The binder covers a largely helical surface of the target, a DUF433 domain-containing protein, where exposed hydrophobic side chains lie among acidic and basic ones. It is a 92-residue minibinder that meets this surface mainly through its second and third helices.

Target sequence: MRLSERITFNPLVMGGRPCIRGTRITVGTILNQLRFQTPAEILRDYPELESEDIDAALEYAVFLAEEREVAV

Starting binder: SNKLENMTAEELKEFYKKRFNEFMKFLRTEIRKRLRKKKKARNGGEVDEEEVEKEVDEVMGAVFKEYGPEFIENYKKLIEKAEKREAKKKAQ

Co-folded model of the target and the binder:
Amino acid sequence: MRLSERITFNPLVMGGRPCIRGTRITVGTILNQLRFQTPAEILRDYPELESEDIDAALEYAVFLAEEREVAV
Amino acid sequence: SNKLENMTAEELKEFYKKRFNEFMKFLRTEIRKRLRKKKKARNGGEVDEEEVEKEVDEVMGAVFKEYGPEFIENYKKLIEKAEKREAKKKAQ
């Protein structure tokens, strides 16, 4: 599976953790907020995000599982 | 939009308890959709639903292994912050 172009790994931003491109919002932050908020509520509270960014975070979760299966 | 910041610690605990099942259902549904799409694109056809559900379980496991500690820590901080607000109000 190919990782979305919306996910960036920049060592100068959030210690290189996966972030939404152009922001300091990590994938982990989006997944954490989904525990308490709907996607619509997140987009309301984080105006720099688009619905596609939430989609990208969810795609990263699938990518993460594939990486764990390959890693030894 | 800041409803979590206005909740007491007990309200936050009850809110999370009620929302946990909805969150789990939402996450599984979104993962399933993406795995189904991936499998259709790869094979151009039918999807083995038993295999999909097995992979959904694997993805859920990976998510919670990777992010579970952060989820717990963030929850504890929200509760602690609410308890501090409540204590500050009582001192006034």

Every structure and binding effect here is a computed estimate, and none has been measured. Each mutant is compared with the incumbent, the best design up to that point.

The first mutant combines glutamate 30 to serine with glutamate 58 to lysine. Glu30, in helix 2, rests against target Leu58, while Glu58, in helix 3, lies near the like-charged target Glu69. Per the run, the pair appears to boost predicted binding, and both replacements are kept. Ser30 still touches target Leu58, and Lys58 forms a salt bridge with target Glu69. Turning repulsion into attraction is a plausible cause, but neither replacement is tested alone.

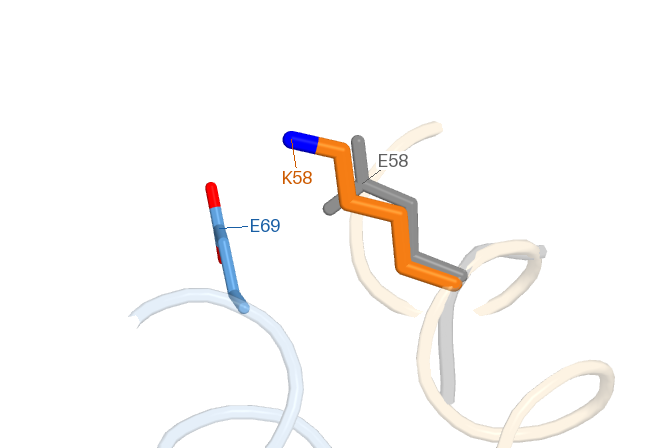
Glutamate 58 to lysine beside target Glu69, with the old side chain gray, the new one orange and target residues blue. Only one of the repeated predictions is pictured each time, with dashes for its possible hydrogen bonds; a bond that most other predictions lack is treated as absent in the text.

Next is lysine 38 to asparagine, in helix 2. The lysine touches target Met1 and pairs with target Glu66. Predicted affinity for the target is logged as about maintained, and the incumbent stays. Asn38 keeps the Met1 contact without the salt bridge, which suggests that this ion pair contributes little.

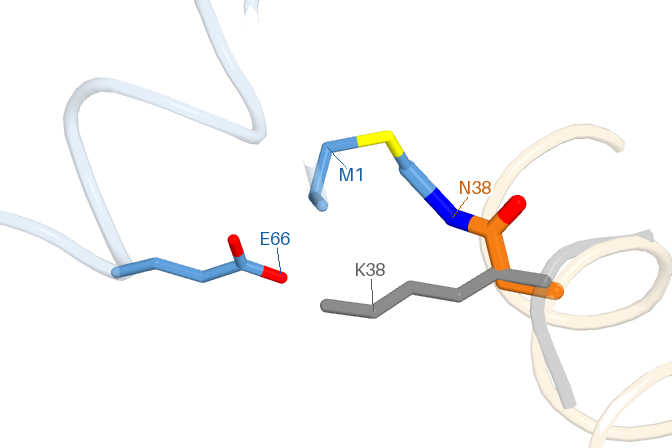
Lysine 38 to asparagine, with target Met1 and Glu66.

Arginine 34 to isoleucine alters a helix 2 residue that lies along target Asp55, Leu58 and Glu59, forming a salt bridge with the aspartate. In silico, the replacement should raise affinity, and it joins the incumbent. Ile34 gives up Asp55, keeps the other contacts and reaches target Val62. Elsewhere, hydrogen bonds appear from binder Ala62 to target Arg68 and from binder Asn74 to target Arg35. A branched hydrocarbon probably suits the leucine and valine patch better than a long, charged chain.

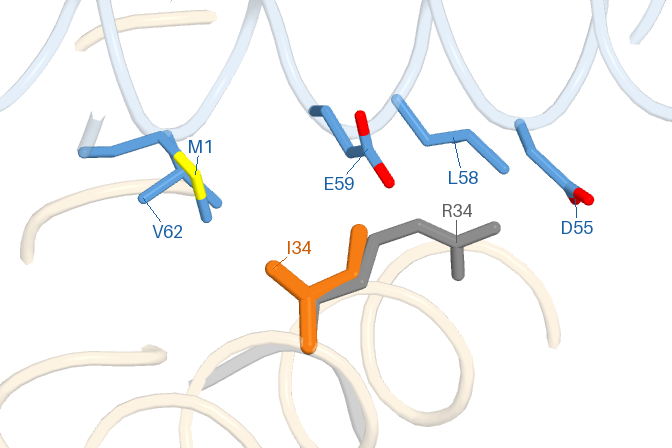
Arginine 34 to isoleucine, with target Met1, Asp55, Leu58, Glu59 and Val62.

Phenylalanine 20 to asparagine changes a helix 2 position that has no persistent contact with the target. The predicted effect on affinity is beneficial, and Asn20 is carried forward. It makes no lasting contact either, and the hydrogen bonds just gained by binder Ala62 and Asn74 disappear. The contacts do not explain this gain.

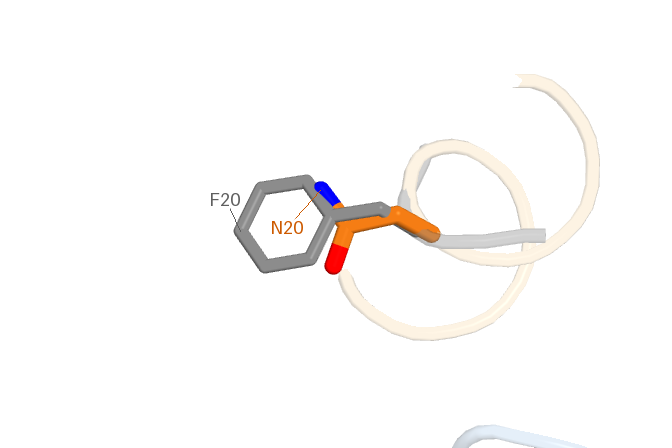
Phenylalanine 20 to asparagine, with no target residue near enough to draw.

The next mutant joins phenylalanine 23 to asparagine with leucine 78 to phenylalanine. Phe23, in helix 2, sits against target Leu34 and Arg35, and Leu78, in helix 3, against target Phe36. Carrying both, the binder forms a modelled interaction far weaker than the incumbent's, so neither is kept. Asn23 hydrogen-bonds to the backbone of target Leu34 and touches Arg35 and Phe36, but binder Phe78 and Leu4 both lose Phe36. Binder Arg19 trades its backbone partners, target Leu34 and Gln37, for the Phe36 backbone and Glu41. The new polar bonds apparently fail to repay lost hydrophobic packing, though this mutant cannot divide the blame.

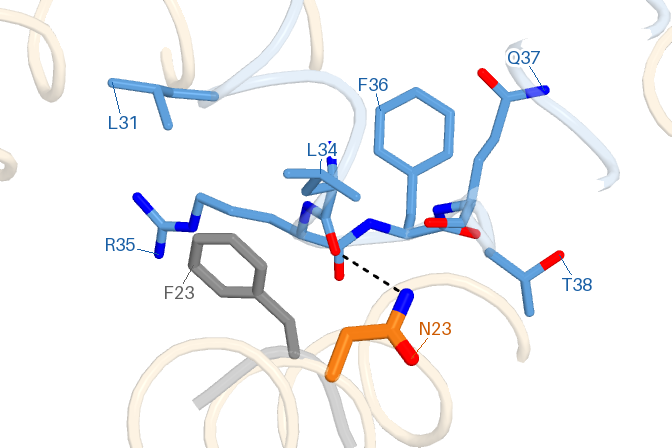
Phenylalanine 23 to asparagine, with target Leu31, Leu34, Arg35, Phe36, Gln37 and Thr38.

Lysine 38 to glutamate revisits a side chain that now touches only target Met1. The model says this replacement weakens the interface, and Lys38 stays. Glu38 retains Met1 but puts a negative charge near target Glu66, while binder Lys65 and Asn74 lose packing against target Arg68 and Asn32. Since neutral asparagine is tolerated here, repulsion is a likelier cause than the missing positive charge.

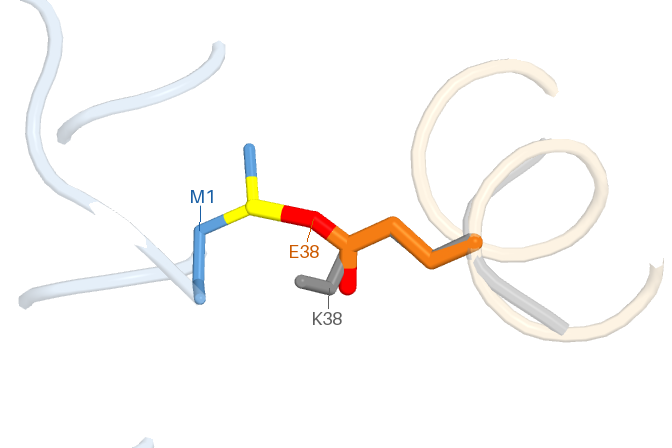
Lysine 38 to glutamate, with target Met1.

Glutamate 66 to methionine replaces a helix 3 residue that leans on target Leu64 and forms a salt bridge with target Arg68. Per the run, it appears to compromise predicted binding severely, and it is dropped. Met66 touches target Leu64, Ala65 and Arg68 but cannot pair with a charge. Binder Val59 and Val63 lose target Ala61, and binder Lys38 loses Met1. The salt bridge may help seat helix 3 in a way that hydrophobic contact alone does not.

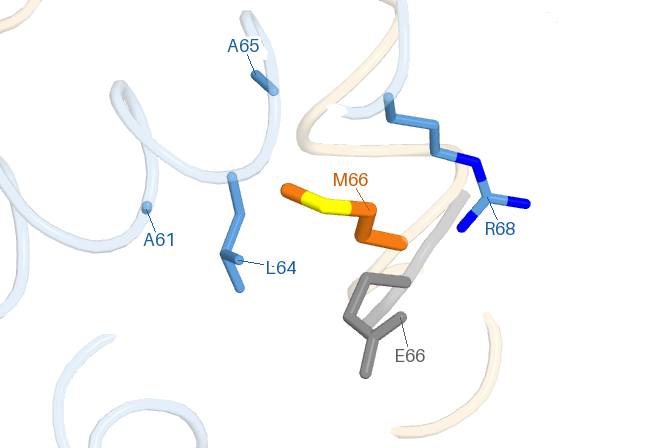
Glutamate 66 to methionine, with target Ala61, Leu64, Ala65 and Arg68.

Arginine 19 to glycine removes a helix 2 side chain that hydrogen-bonds to the backbone of target Leu34 and Gln37 and lies against Phe36. Predicted affinity is logged as much worsened, so Arg19 remains. Gly19 only grazes target Arg35. The arginine probably anchors the binder where a target helix turns into a loop, and glycine may also loosen the binder's own helix.

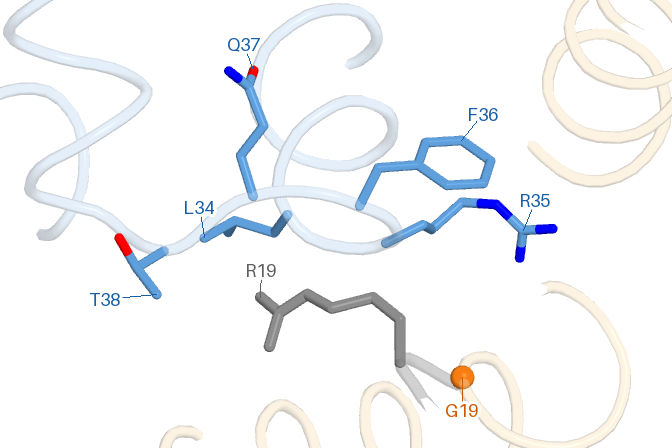
Arginine 19 to glycine, with target Leu34, Arg35, Phe36, Gln37 and Thr38.

Phenylalanine 26 to serine comes together with asparagine 74 to aspartate. Phe26, in helix 2, covers target Leu34, Pro39 and Leu58, while Asn74, in helix 3, touches and hydrogen-bonds to target Asn32. In silico, the pair should lower affinity sharply, and both are discarded. Ser26 has no stable contact, Asp74 keeps only the hydrogen bond, and binder Arg19 loses its hold on target Leu34, Phe36 and Gln37. Uncovering the hydrophobic patch is a reasonable suspect, but the aspartate could contribute too.

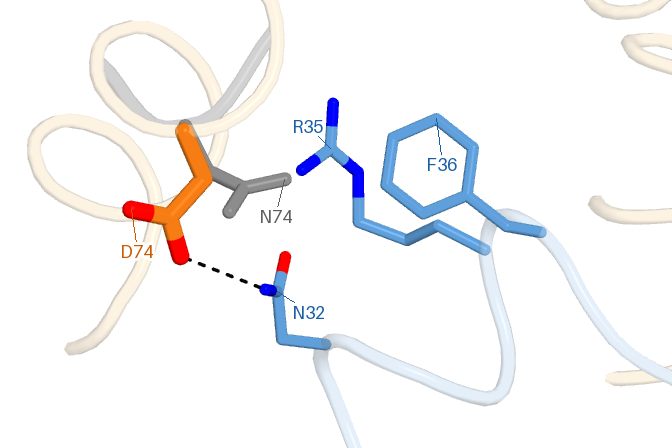
Asparagine 74 to aspartate, with target Asn32, Arg35 and Phe36.

Leucine 27 to threonine alters a helix 2 residue that just brushes target Leu58. The expected effect on affinity is strongly detrimental, and the incumbent stands. Thr27 brushes the same residue, yet binder Leu4 and Phe15 lose target Phe36, and binder Ser30 loses target Leu58. Binder Arg19 gains contact with target Gln37. Leucine may support the binder's own fold, which a smaller, polar residue with less liking for helices could disturb.

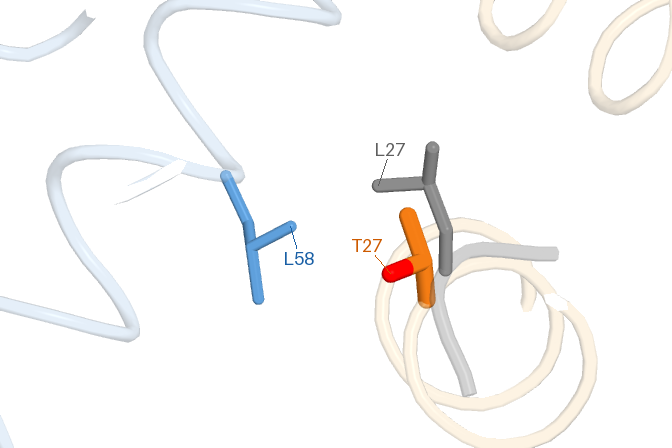
Leucine 27 to threonine, with target Leu58.

Leucine 35 to isoleucine reshapes a helix 2 side chain that touches target Val62. Carrying it, the binder forms a predicted interaction that roughly matches the incumbent's, and Leu35 is retained. Ile35 has no consistent target contact, so this packing seems dispensable, perhaps because binder Ile34 already reaches the same valine.

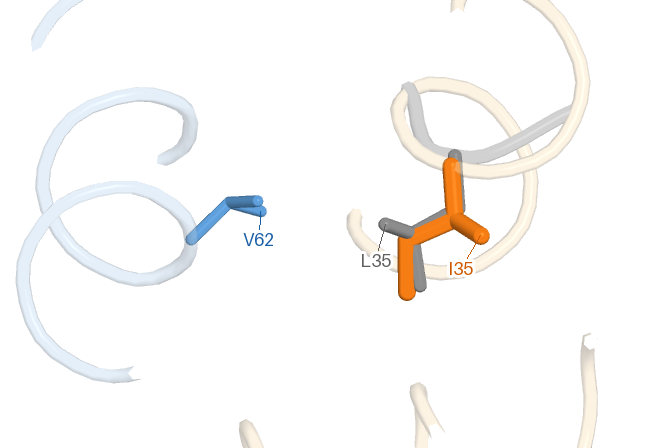
Leucine 35 to isoleucine, with target Val62.

Phenylalanine 23 to alanine removes the ring lying against target Leu34 and Arg35, with no accompanying replacement. The model says it greatly weakens the interface, and Phe23 stays. Ala23 touches only Arg35. Binder Leu27 picks up target Leu34, but binder Phe26 loses target Leu58, and binder Arg19 switches partners just as it does with Asn23. Both substitutes are smaller than phenylalanine, so the ring probably supplies packing and holds its neighbors in place.

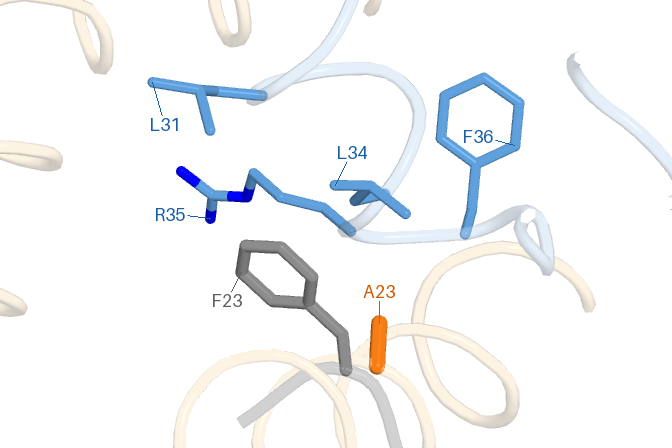
Phenylalanine 23 to alanine, with target Leu31, Leu34, Arg35 and Phe36.

Tyrosine 16 to arginine changes a helix 2 residue in contact with target Phe36. Per the run, the replacement appears to boost predicted binding, and it enters the incumbent. Arg16 keeps the Phe36 contact while bringing a like charge near target Arg35. Arginine can interact favorably with an aromatic ring, but the contacts alone do not account for the improvement.

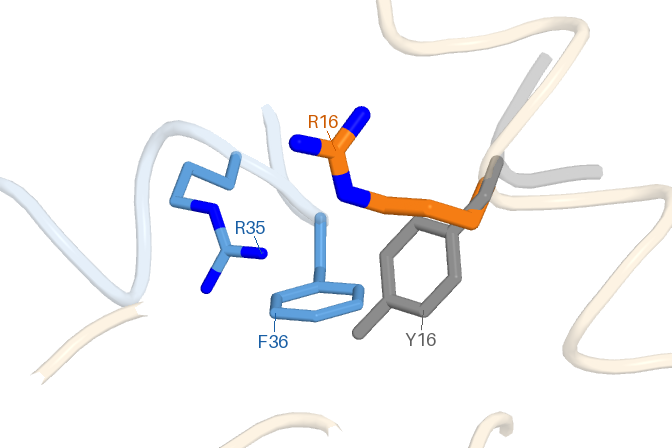
Tyrosine 16 to arginine, with target Arg35 and Phe36.

Lysine 54 to arginine swaps a helix 3 residue that has no regular partner on the target. Computed affinity is logged as essentially maintained, and the incumbent is unchanged. Arg54 finds no partner either, and binder Lys38 loses target Met1 at no evident cost. Conserving charge away from the interface presumably changes little.

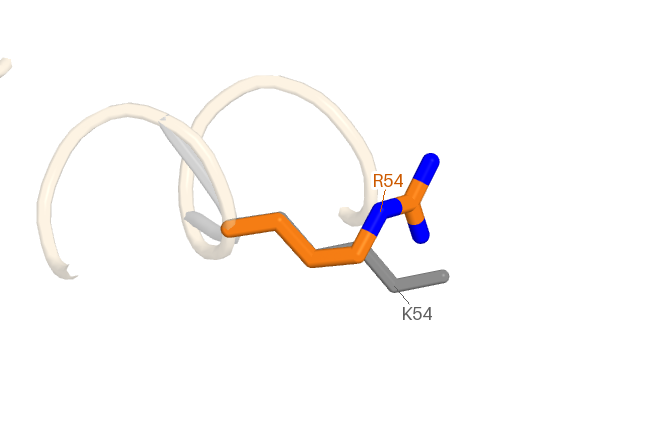
Lysine 54 to arginine, with no target residue within drawing range.

Glutamate 83 to lysine reverses a charge late in helix 3, where the glutamate makes no lasting target contact. In silico, this should not appreciably alter affinity, and Glu83 is kept. Lys83 also stays clear, probably too far from the target for its charge to matter.

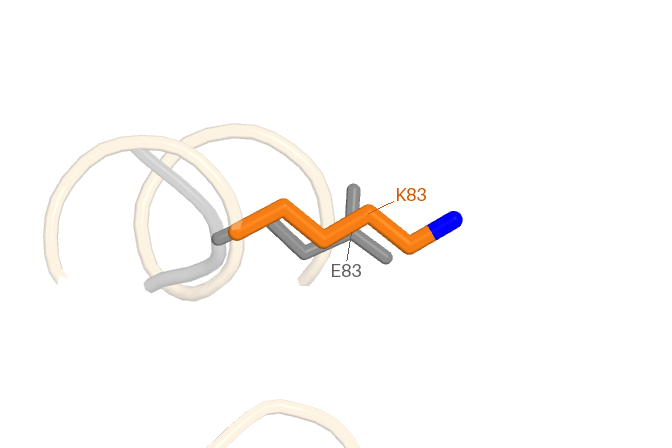
Glutamate 83 to lysine, with no target residue close enough to show.

Arginine 19 to glycine is tried again, now alongside Arg16. Arg19 still binds the backbone of target Leu34 and Gln37 and touches Phe36. The predicted effect on affinity is strongly detrimental, and the mutant is set aside. Gly19 merely skims target Arg35, and binder Asn74 loses its hydrogen bond to target Asn32. The nearby Arg16 seems unable to stand in for Arg19.

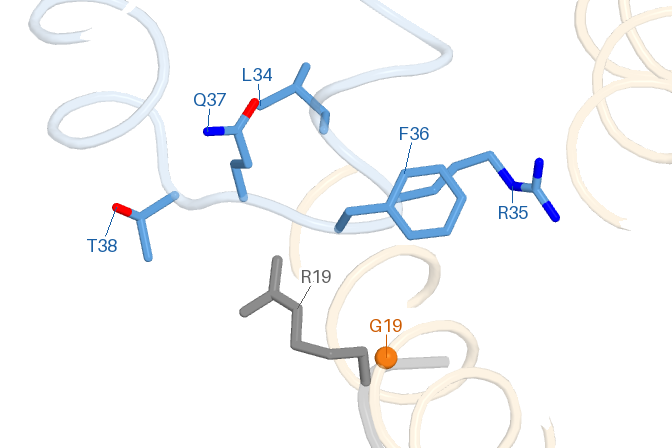
Arginine 19 to glycine in the Arg16 background, with target Leu34, Arg35, Phe36, Gln37 and Thr38.

The best design overall carries tyrosine 16 to arginine, phenylalanine 20 to asparagine, glutamate 30 to serine, arginine 34 to isoleucine and glutamate 58 to lysine. It is predicted to bind far better than the start, and its interface is modelled with confidence.

Final binder: SNKLENMTAEELKEFRKKRNNEFMKFLRTSIRKILRKKKKARNGGEVDEEEVEKEVDKVMGAVFKEYGPEFIENYKKLIEKAEKREAKKKAQ

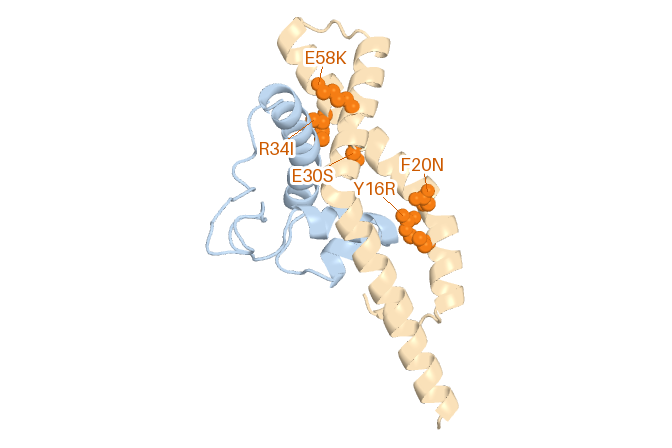
The whole final complex, with the target pale blue, the binder pale orange and side chains that differ from the start as orange spheres.

Against this target, the predictions favor hydrophobic coverage supported by well-placed polar anchors. Binder position 23 wants a large ring against target Leu34 and Arg35, and position 34 a branched hydrophobe against target Leu58 and Val62. Binder Phe26 likely matters too, though it is never changed alone. Position 19 wants arginine reaching the backbone of target Leu34 and Gln37, and position 66 an acid facing target Arg68. Lysine at binder position 58, opposite target Glu69, is favored in combination with Ser30. Arg16 and Asn20 are preferred for unclear reasons. Binder Val59, Val63, Tyr67 and Phe71 also line the interface but remain untested.

The predictions argue against shrinking binder Arg19 or Phe23, trading binder Glu66 for a hydrophobe, or placing an acid at position 38 near the target's own Glu66. They also favor keeping binder Leu27, whose slight contact with the target understates its apparent importance.